Student: The target is FliN, a flagellar motor switch protein from Fibrobacterota.

Target sequence: MANSINMLLDVSVPIAVQLGQTRMTIRELLSLKKGGIVRLNRMAGEPVDVFLSKKLIAKGEITVVDDKLSVRIGQLYGAKEKFKHL

Starting minibinder: SSIQVPLPDAEEAALGEAAERLIDAGADEDDEVVLRLFFEEDDDGTIYQGFELVPEDDEDAPALVLYVPKGATPEERREFRAAARSAARQFAR

Folding the sequences together gives this model.
Amino acid sequence: MANSINMLLDVSVPIAVQLGQTRMTIRELLSLKKGGIVRLNRMAGEPVDVFLSKKLIAKGEITVVDDKLSVRIGQLYGAKEKFKHL
Amino acid sequence: SSIQVPLPDAEEAALGEAAERLIDAGADEDDEVVLRLFFEEDDDGTIYQGFELVPEDDEDAPALVLYVPKGATPEERREFRAAARSAARQFAR
């Protein structure tokens, strides 16, 4: 719902960007070492998911500007998702 | 194909402790968990990298969320930011 997003712009709530996920056994977690590498199930170039309070609100592209991470929002969810189900 | 993310020292230790807690709660070492990686931005634009452990792909299951510790030293914060930037560059390709 577009009004919900506008209301949230007046509230300081955390925004999270999910990079991806992977499955690991607990044995593998116990074996992690300094400098260990975790492989994600996401391909390079895929848009990342943007969450507001655990709710998916957008997809975007990660970029790096002046050594700072940025996300360029490409898709917004909410009211559009409701209409897709109607 | 897959995106690779190096683990900072603090997250490696926290993941090991989380695995031990799962074993203590009755999990088997061969059980699988889902490790989710994310960035979270605070009010001044500082990016934190976090991990979420979920037993299987069940959103209702208890999860362990790991963030850069609130009392992290400047060195630890730089290390987390460097790891986040490295991962982000892989996604940007």

All structures and binding effects here come from computation, not measurement.

The first mutant is p.Ser2Arg + p.Asp28Ala + p.Phe38Arg. The binder's Phe38 lies against target Gln18, while the other two only graze the target. What happens?

Tutor: The predicted effect is neutral. Arg38 hydrogen-bonds to target Gln18 and contacts Val17, perhaps making up for the lost ring. The starting design remains the running best, and stays so until a mutant outperforms it.

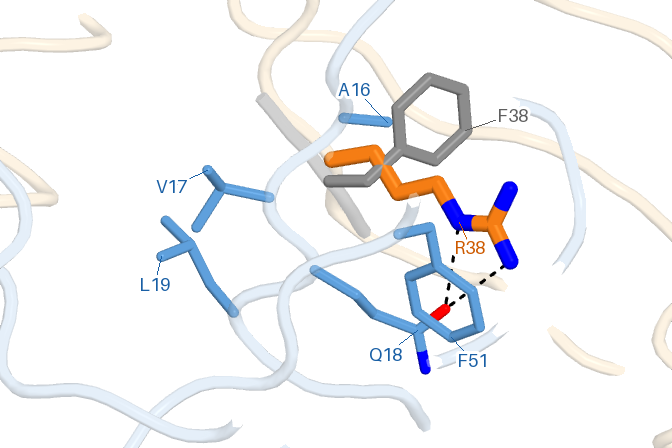
Position 38 in p.Phe38Arg near target Val17 and Gln18, with the old side chain gray, the new one orange and target residues blue. The close-ups each come from a single predicted structure, whose polar contacts are dashed; a bond that most other predictions lack is treated as absent in the text.

Student: What about p.Glu41Gln + p.Ala84Met + p.Arg85Gln? Glu41 brushes target Ile15, Ala84 has no steady partner, and Arg85 rests on target Asp67.

Tutor: It scores level with the running best. Gln41 makes a backbone hydrogen bond with target Ile15, and Gln85 reaches target Val64 and the Asp67 backbone, without evident benefit.

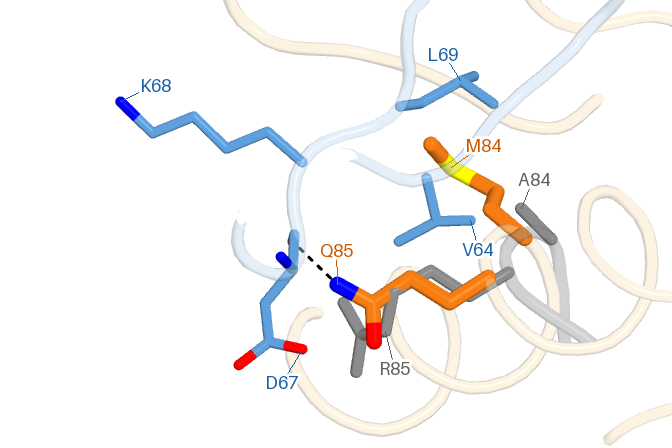
Mutations p.Arg85Gln + p.Ala84Met near target Val64 and Asp67.

Student: Next is p.Glu29Asp + p.Glu40Arg + p.Phe91Ala + p.Ala92Tyr. Glu29 forms a salt bridge with target Arg27, and Phe91 nestles among target Leu19, Leu40, Arg42, Val48 and Ile62.

Tutor: Predicted binding is about unchanged. Asp29 keeps the bridge. Ala91 gives up the ring's packing, but Tyr92 settles on target Ile62 and Thr63 and may compensate.

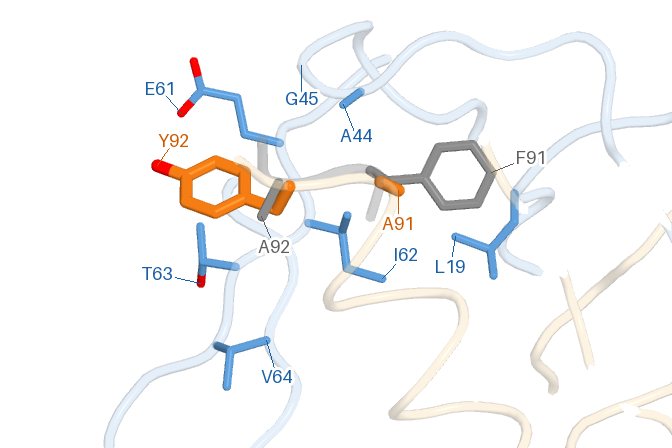
Mutations p.Phe91Ala + p.Ala92Tyr near target Leu19, Ile62 and Thr63.

Student: And p.Glu12Tyr + p.Ile47Val? Glu12, in the first helix, meets target Leu32 and Lys33; Ile47 touches target Leu69.

Tutor: They make little difference in silico. Tyr12 spreads along the target loop from Leu32 to Gly36, and Val47 keeps its partner. The binder's Leu7 loses target Leu32, possibly cancelling any gain.

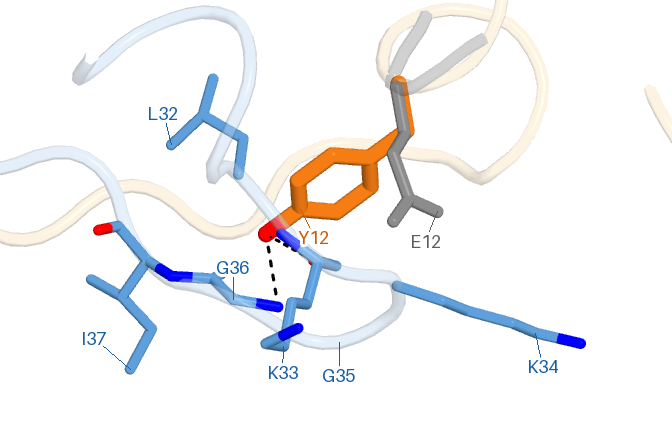
Mutation p.Glu12Tyr beside target Leu32 to Gly36.

Student: How does p.Ser2Gly + p.Leu37Met + p.Ala88Ile fare? Leu37, in the second strand, contacts target Leu19 and Leu40; Ala88 contacts target Ile62.

Tutor: It scores about the same. Met37 keeps the backbone bonds to target Leu19 and Gly20 but loses the Leu19 packing, while Ile88 adds target Val64 and Leu69. That may be an even trade.

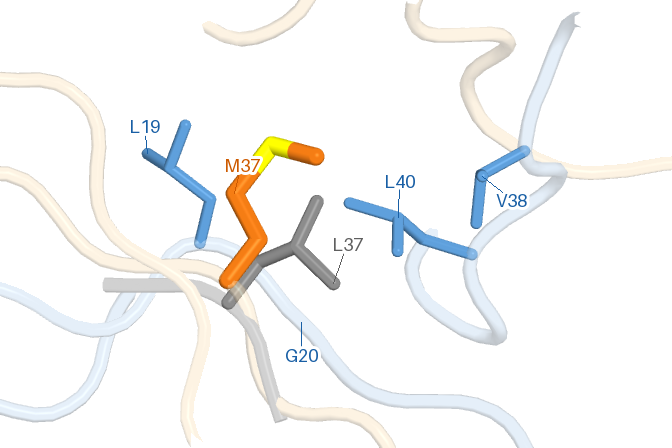
Mutation p.Leu37Met among target Leu19, Gly20 and Leu40.

Student: Consider p.Asp31Ser + p.Phe38Trp + p.Phe39Tyr + p.Arg89Trp. Phe39 sits against target Leu19, Ile62 and Leu69, and Arg89 pairs with target Asp67.

Tutor: No real change is predicted. Trp38 covers target Ala16 to Gln18 and Phe51, but Tyr39 loses target Ile62 and the Asp67 salt bridge disappears. Gains and losses plausibly balance.

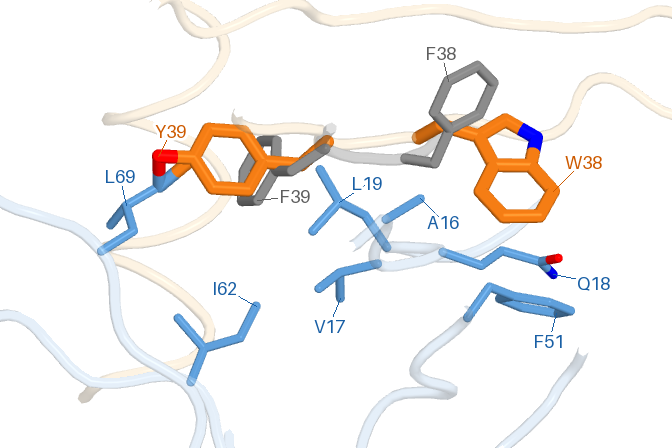
Mutations p.Phe39Tyr + p.Phe38Trp near target Gln18, Leu19, Phe51 and Leu69.

Student: What of p.Phe39Gln + p.Glu40Met + p.Arg93Gln? Phe39 has those hydrophobic partners; Glu40 skims target Ala16, and Arg93 skims target Ala44.

Tutor: This mutant ties in silico. Gln39 retains its backbone bond to target Val17 and packing on Leu69, while Met40 leans on target Ala16. The ring seems dispensable in this combination.

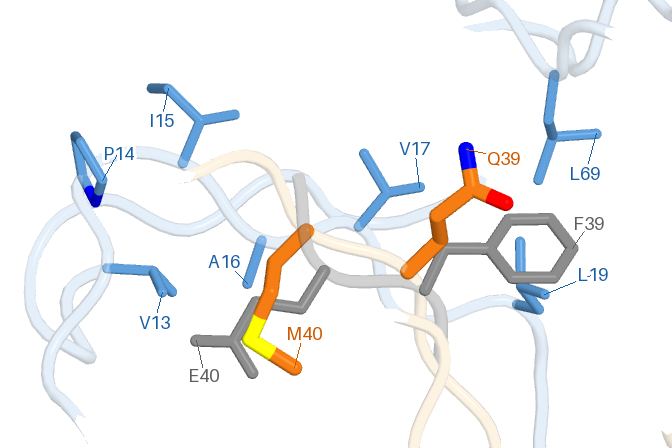
Mutations p.Phe39Gln + p.Glu40Met near target Ala16, Val17 and Leu69.

Student: Then p.Pro6Arg + p.Glu29Lys + p.Arg36Lys + p.Ala87Gln? Glu29 pairs with target Arg27, and Arg36 hydrogen-bonds to target Gln21.

Tutor: Expected binding holds steady. Both interactions go, but Lys29 keeps its backbone bonds to target Ile26 and Arg27. The backbone probably matters more than charge there.

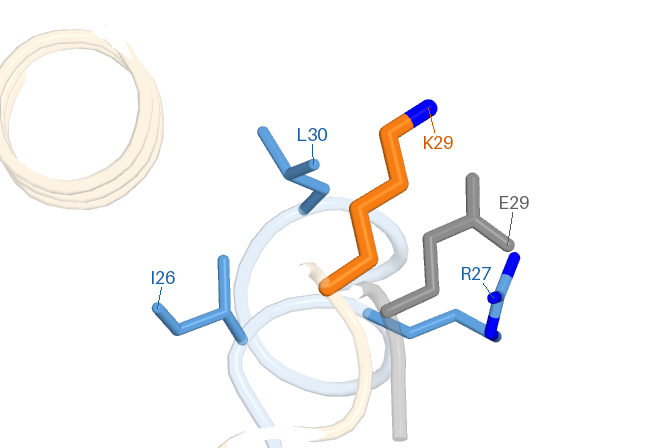
Mutation p.Glu29Lys beside target Ile26, Arg27 and Leu30.

Student: Now p.Leu22Gly + p.Leu35Ile + p.Phe91Tyr. Leu22 touches target Ile26, Leu35 touches target Thr22 and Val38, and Phe91 occupies its mostly hydrophobic site.

Tutor: It underperforms in silico, and no reliable complex emerges. Glycine may loosen the first helix, or isoleucine's branch or tyrosine's hydroxyl may fit poorly. None can be singled out.

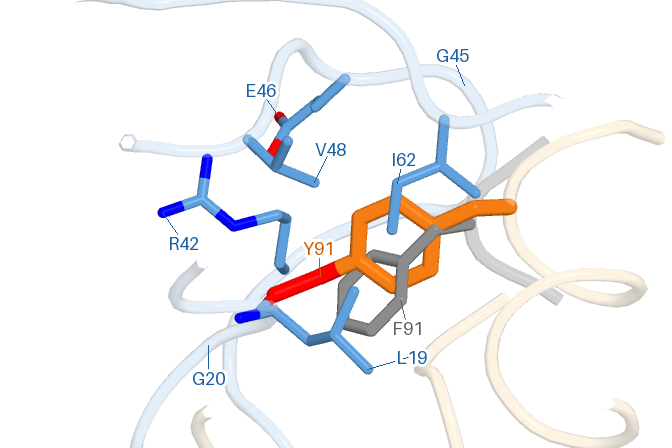
Position 91 in p.Phe91Tyr near target Leu19, Val48 and Ile62.

Student: What about p.Glu29Val + p.Leu37Ile? The old residues contact target Arg27 and Leu30, and target Leu19 and Leu40, respectively.

Tutor: The predicted effect is negligible. Both keep their backbone bonds, and Ile37 exchanges target Leu19 for Val38. Position 37 appears to accept various hydrophobic shapes.

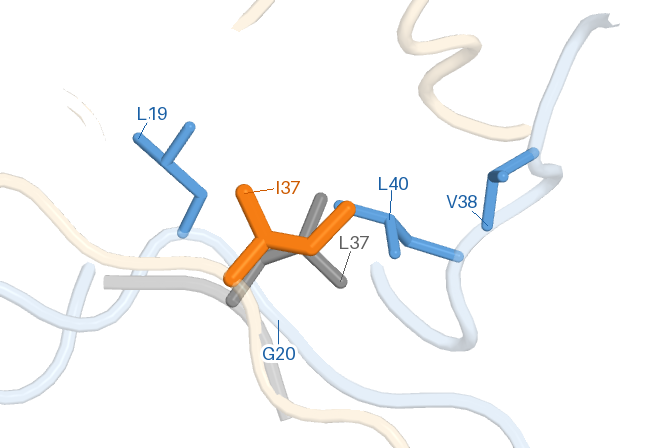
Mutation p.Leu37Ile among target Leu19, Val38 and Leu40.

Student: And p.Asp31Leu + p.Arg85Thr? Asp31 bonds through its backbone to target Ile26, while Arg85 lies on target Asp67.

Tutor: They leave predicted binding much as it was. Leu31 adds packing on target Ile26, perhaps offset as Thr85 loses contact and the binder's Glu32 leaves target Met24 and Thr25.

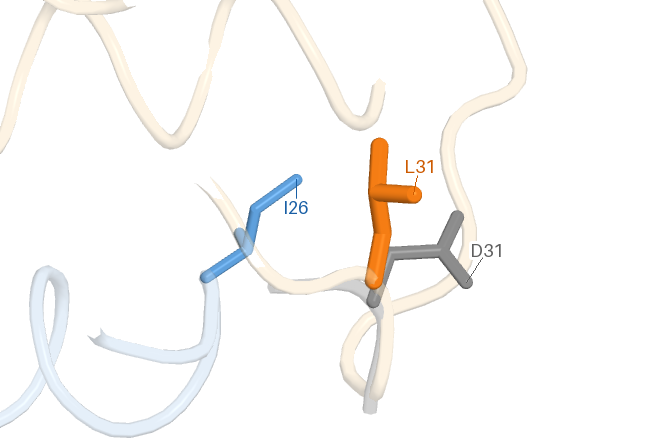
Mutation p.Asp31Leu beside target Ile26.

Student: Next comes p.Ser2Arg + p.Glu29Leu + p.Leu37Val + p.Glu41Arg. Ser2 and Glu41 make only glancing contacts; Glu29 pairs with target Arg27, and Leu37 meets target Leu19 and Leu40.

Tutor: This is predicted to improve binding and becomes the running best. Arg2 bonds to the target's Leu40 backbone and rests on Met43, and Arg41 gains a backbone bond with target Ile15. Leu29 drops the salt bridge; Val37 keeps both partners. Both ends of the interface may be better anchored, though Arg2 and the Ile15 bond each appeared earlier without benefit.

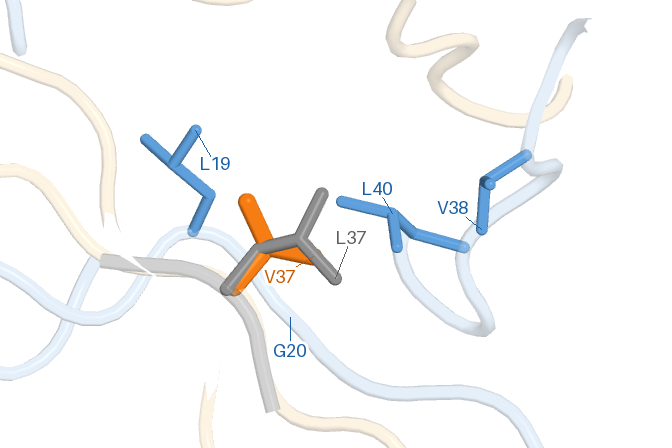
Mutation p.Leu37Val among target Leu19, Gly20 and Leu40.

Student: On that background, p.Arg36Leu + p.Glu40Leu + p.Gln49Leu? Arg36 contacts target Gln18 and Gln21, Glu40 skims target Ala16, and Gln49 skims target Leu19.

Tutor: It scores above the running best and replaces it. Leu36 lies on target Gln21, the binder's Leu40 on target Ala16, and Phe38 gains target Val17 and Phe51. Leu49 still makes little contact. A more hydrophobic strand surface probably helps, although no leucine is tested alone.

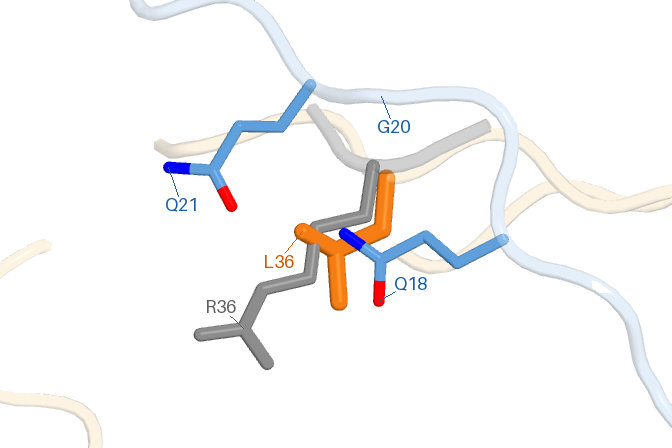
Mutation p.Arg36Leu near target Gln18 and Gln21.

Student: What about p.Ala27Asp + p.Phe38Ser + p.Phe39Lys + p.Ala88Trp? Phe38 now covers target Val17, Gln18 and Phe51, Phe39 retains its hydrophobic partners, and Ala88 touches target Val64.

Tutor: The predicted effect is strongly negative, with no dependable binding arrangement. Each ring was replaceable earlier, but losing both, with lysine's charge facing a hydrophobic patch, may be too much. Trp88 or Asp27 could also contribute. The running best stands.

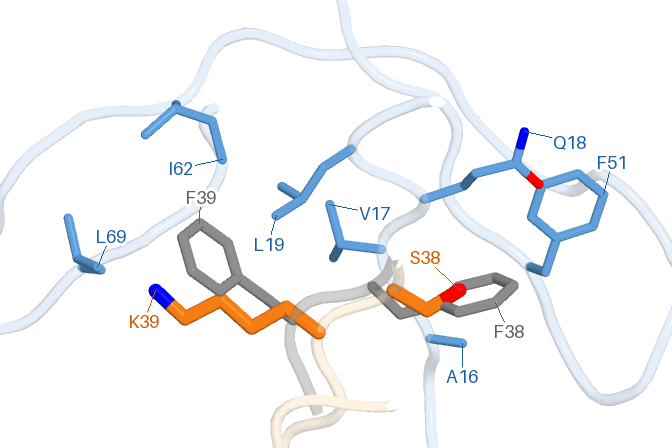
Positions 39 and 38 in p.Phe39Lys + p.Phe38Ser near target Gln18, Leu19, Phe51 and Ile62.

Student: How about p.Ile23Leu + p.Val34Ser + p.Leu49Glu? Ile23 touches target Ile26, Val34 touches target Gln21, and Leu49 brushes target Leu19.

Tutor: It is expected to be a weaker binder and is set aside. Leu23 keeps its contact, but Ser34 only grazes the target and Glu49 has no steady partner. Serine may support the strand less well, and a charge near target Leu19 may be costly.

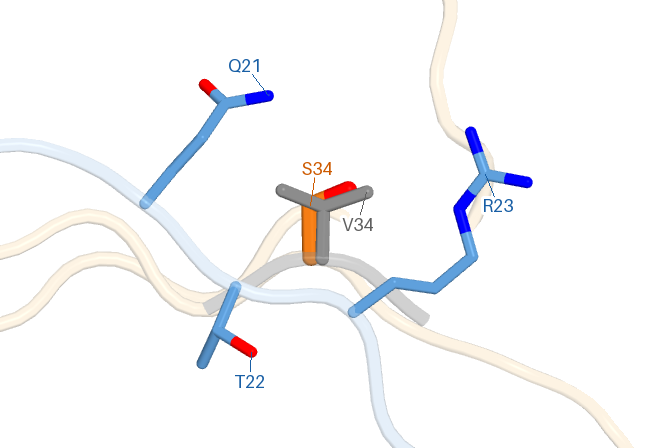
Mutation p.Val34Ser beside target Gln21, Thr22 and Arg23.

Student: And p.Arg2Ser + p.Gln4Glu + p.Phe91Gln? Arg2 rests on target Met43, Gln4 on target Ile37 and Arg39, and Phe91 on target Leu19, Ala44 and Ile62.

Tutor: This scores below the running best, which stays. Glu4 gains a salt bridge with target Arg39, and Gln91 bonds to the target's Gly45 and Glu46 backbone. These may not repay Ser2's looser contact or a polar group among hydrophobic residues.

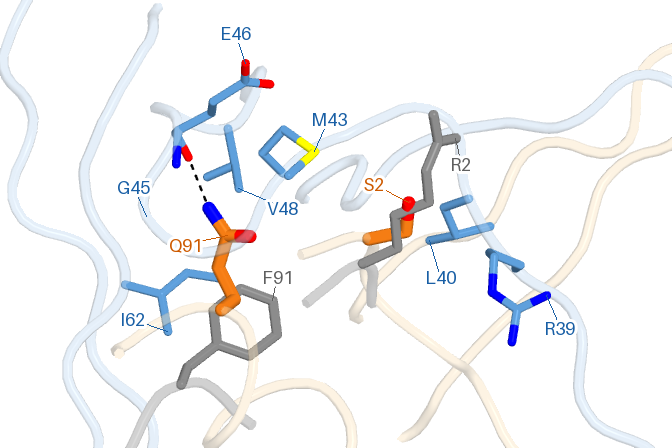
Mutations p.Phe91Gln + p.Arg2Ser near target Met43, Gly45, Glu46 and Ile62.

Student: What about p.Glu12Arg + p.Asp28Ala? Glu12 meets target Leu32 and Lys33, and Asp28 grazes target Ile26.

Tutor: The pair outperforms the running best in silico and is kept. Both positions retain their partners, and Phe91 loses target Leu19, so the contacts do not explain the gain.

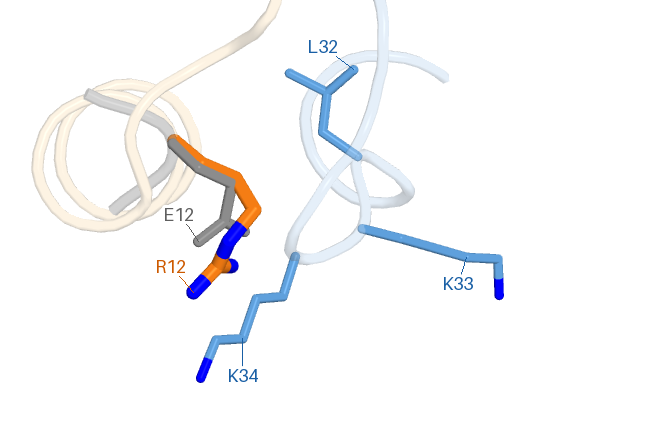
Mutation p.Glu12Arg beside target Leu32, Lys33 and Lys34.

Student: Which design is best overall, and what does this target want?

Tutor: That last mutant, expected to be a much stronger binder than the start. It carries p.Ser2Arg + p.Glu12Arg + p.Asp28Ala + p.Glu29Leu + p.Arg36Leu + p.Leu37Val + p.Glu40Leu + p.Glu41Arg + p.Gln49Leu.

Final sequence: SRIQVPLPDAERAALGEAAERLIDAGAALDDEVVLLVFFLRDDDGTIYLGFELVPEDDEDAPALVLYVPKGATPEERREFRAAARSAARQFAR

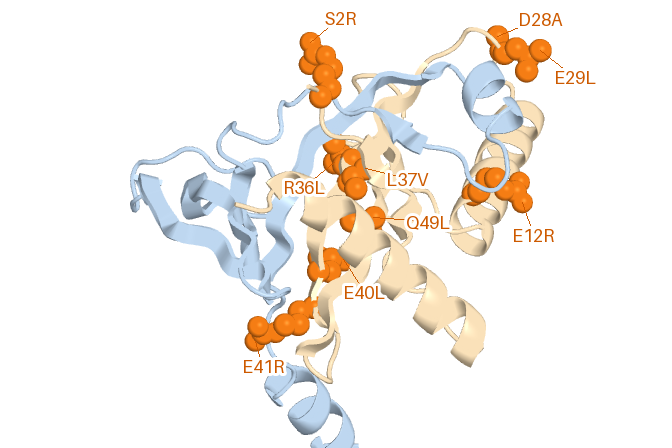
The whole final complex, with the target pale blue, the binder pale orange and side chains that differ from the start as orange spheres.

Tutor: The predictions favor backbone pairing along two target strands: binder positions 33 to 39 against target Val17 to Met24, and binder positions 3 to 7 against target Gly36 to Arg42. They favor hydrophobic side chains along the longer binder strand, with valine at 34 and 37, leucine at 35, 36 and 40, and rings at 38 and 39. Binder Leu15, Ala19, Leu22 and Ile23 cover the target's hydrophobic Ile26, Leu29, Leu30 and Leu32, while Phe91 meets target Ile62. Arginine suits the binder's edges at 2, 12 and 41, and position 29 needs no particular charge.

The predictions disfavor combinations that remove both central rings, put glycine at 22, or place polar residues at 34, 49 or 91, though each of these changes was tested only alongside others.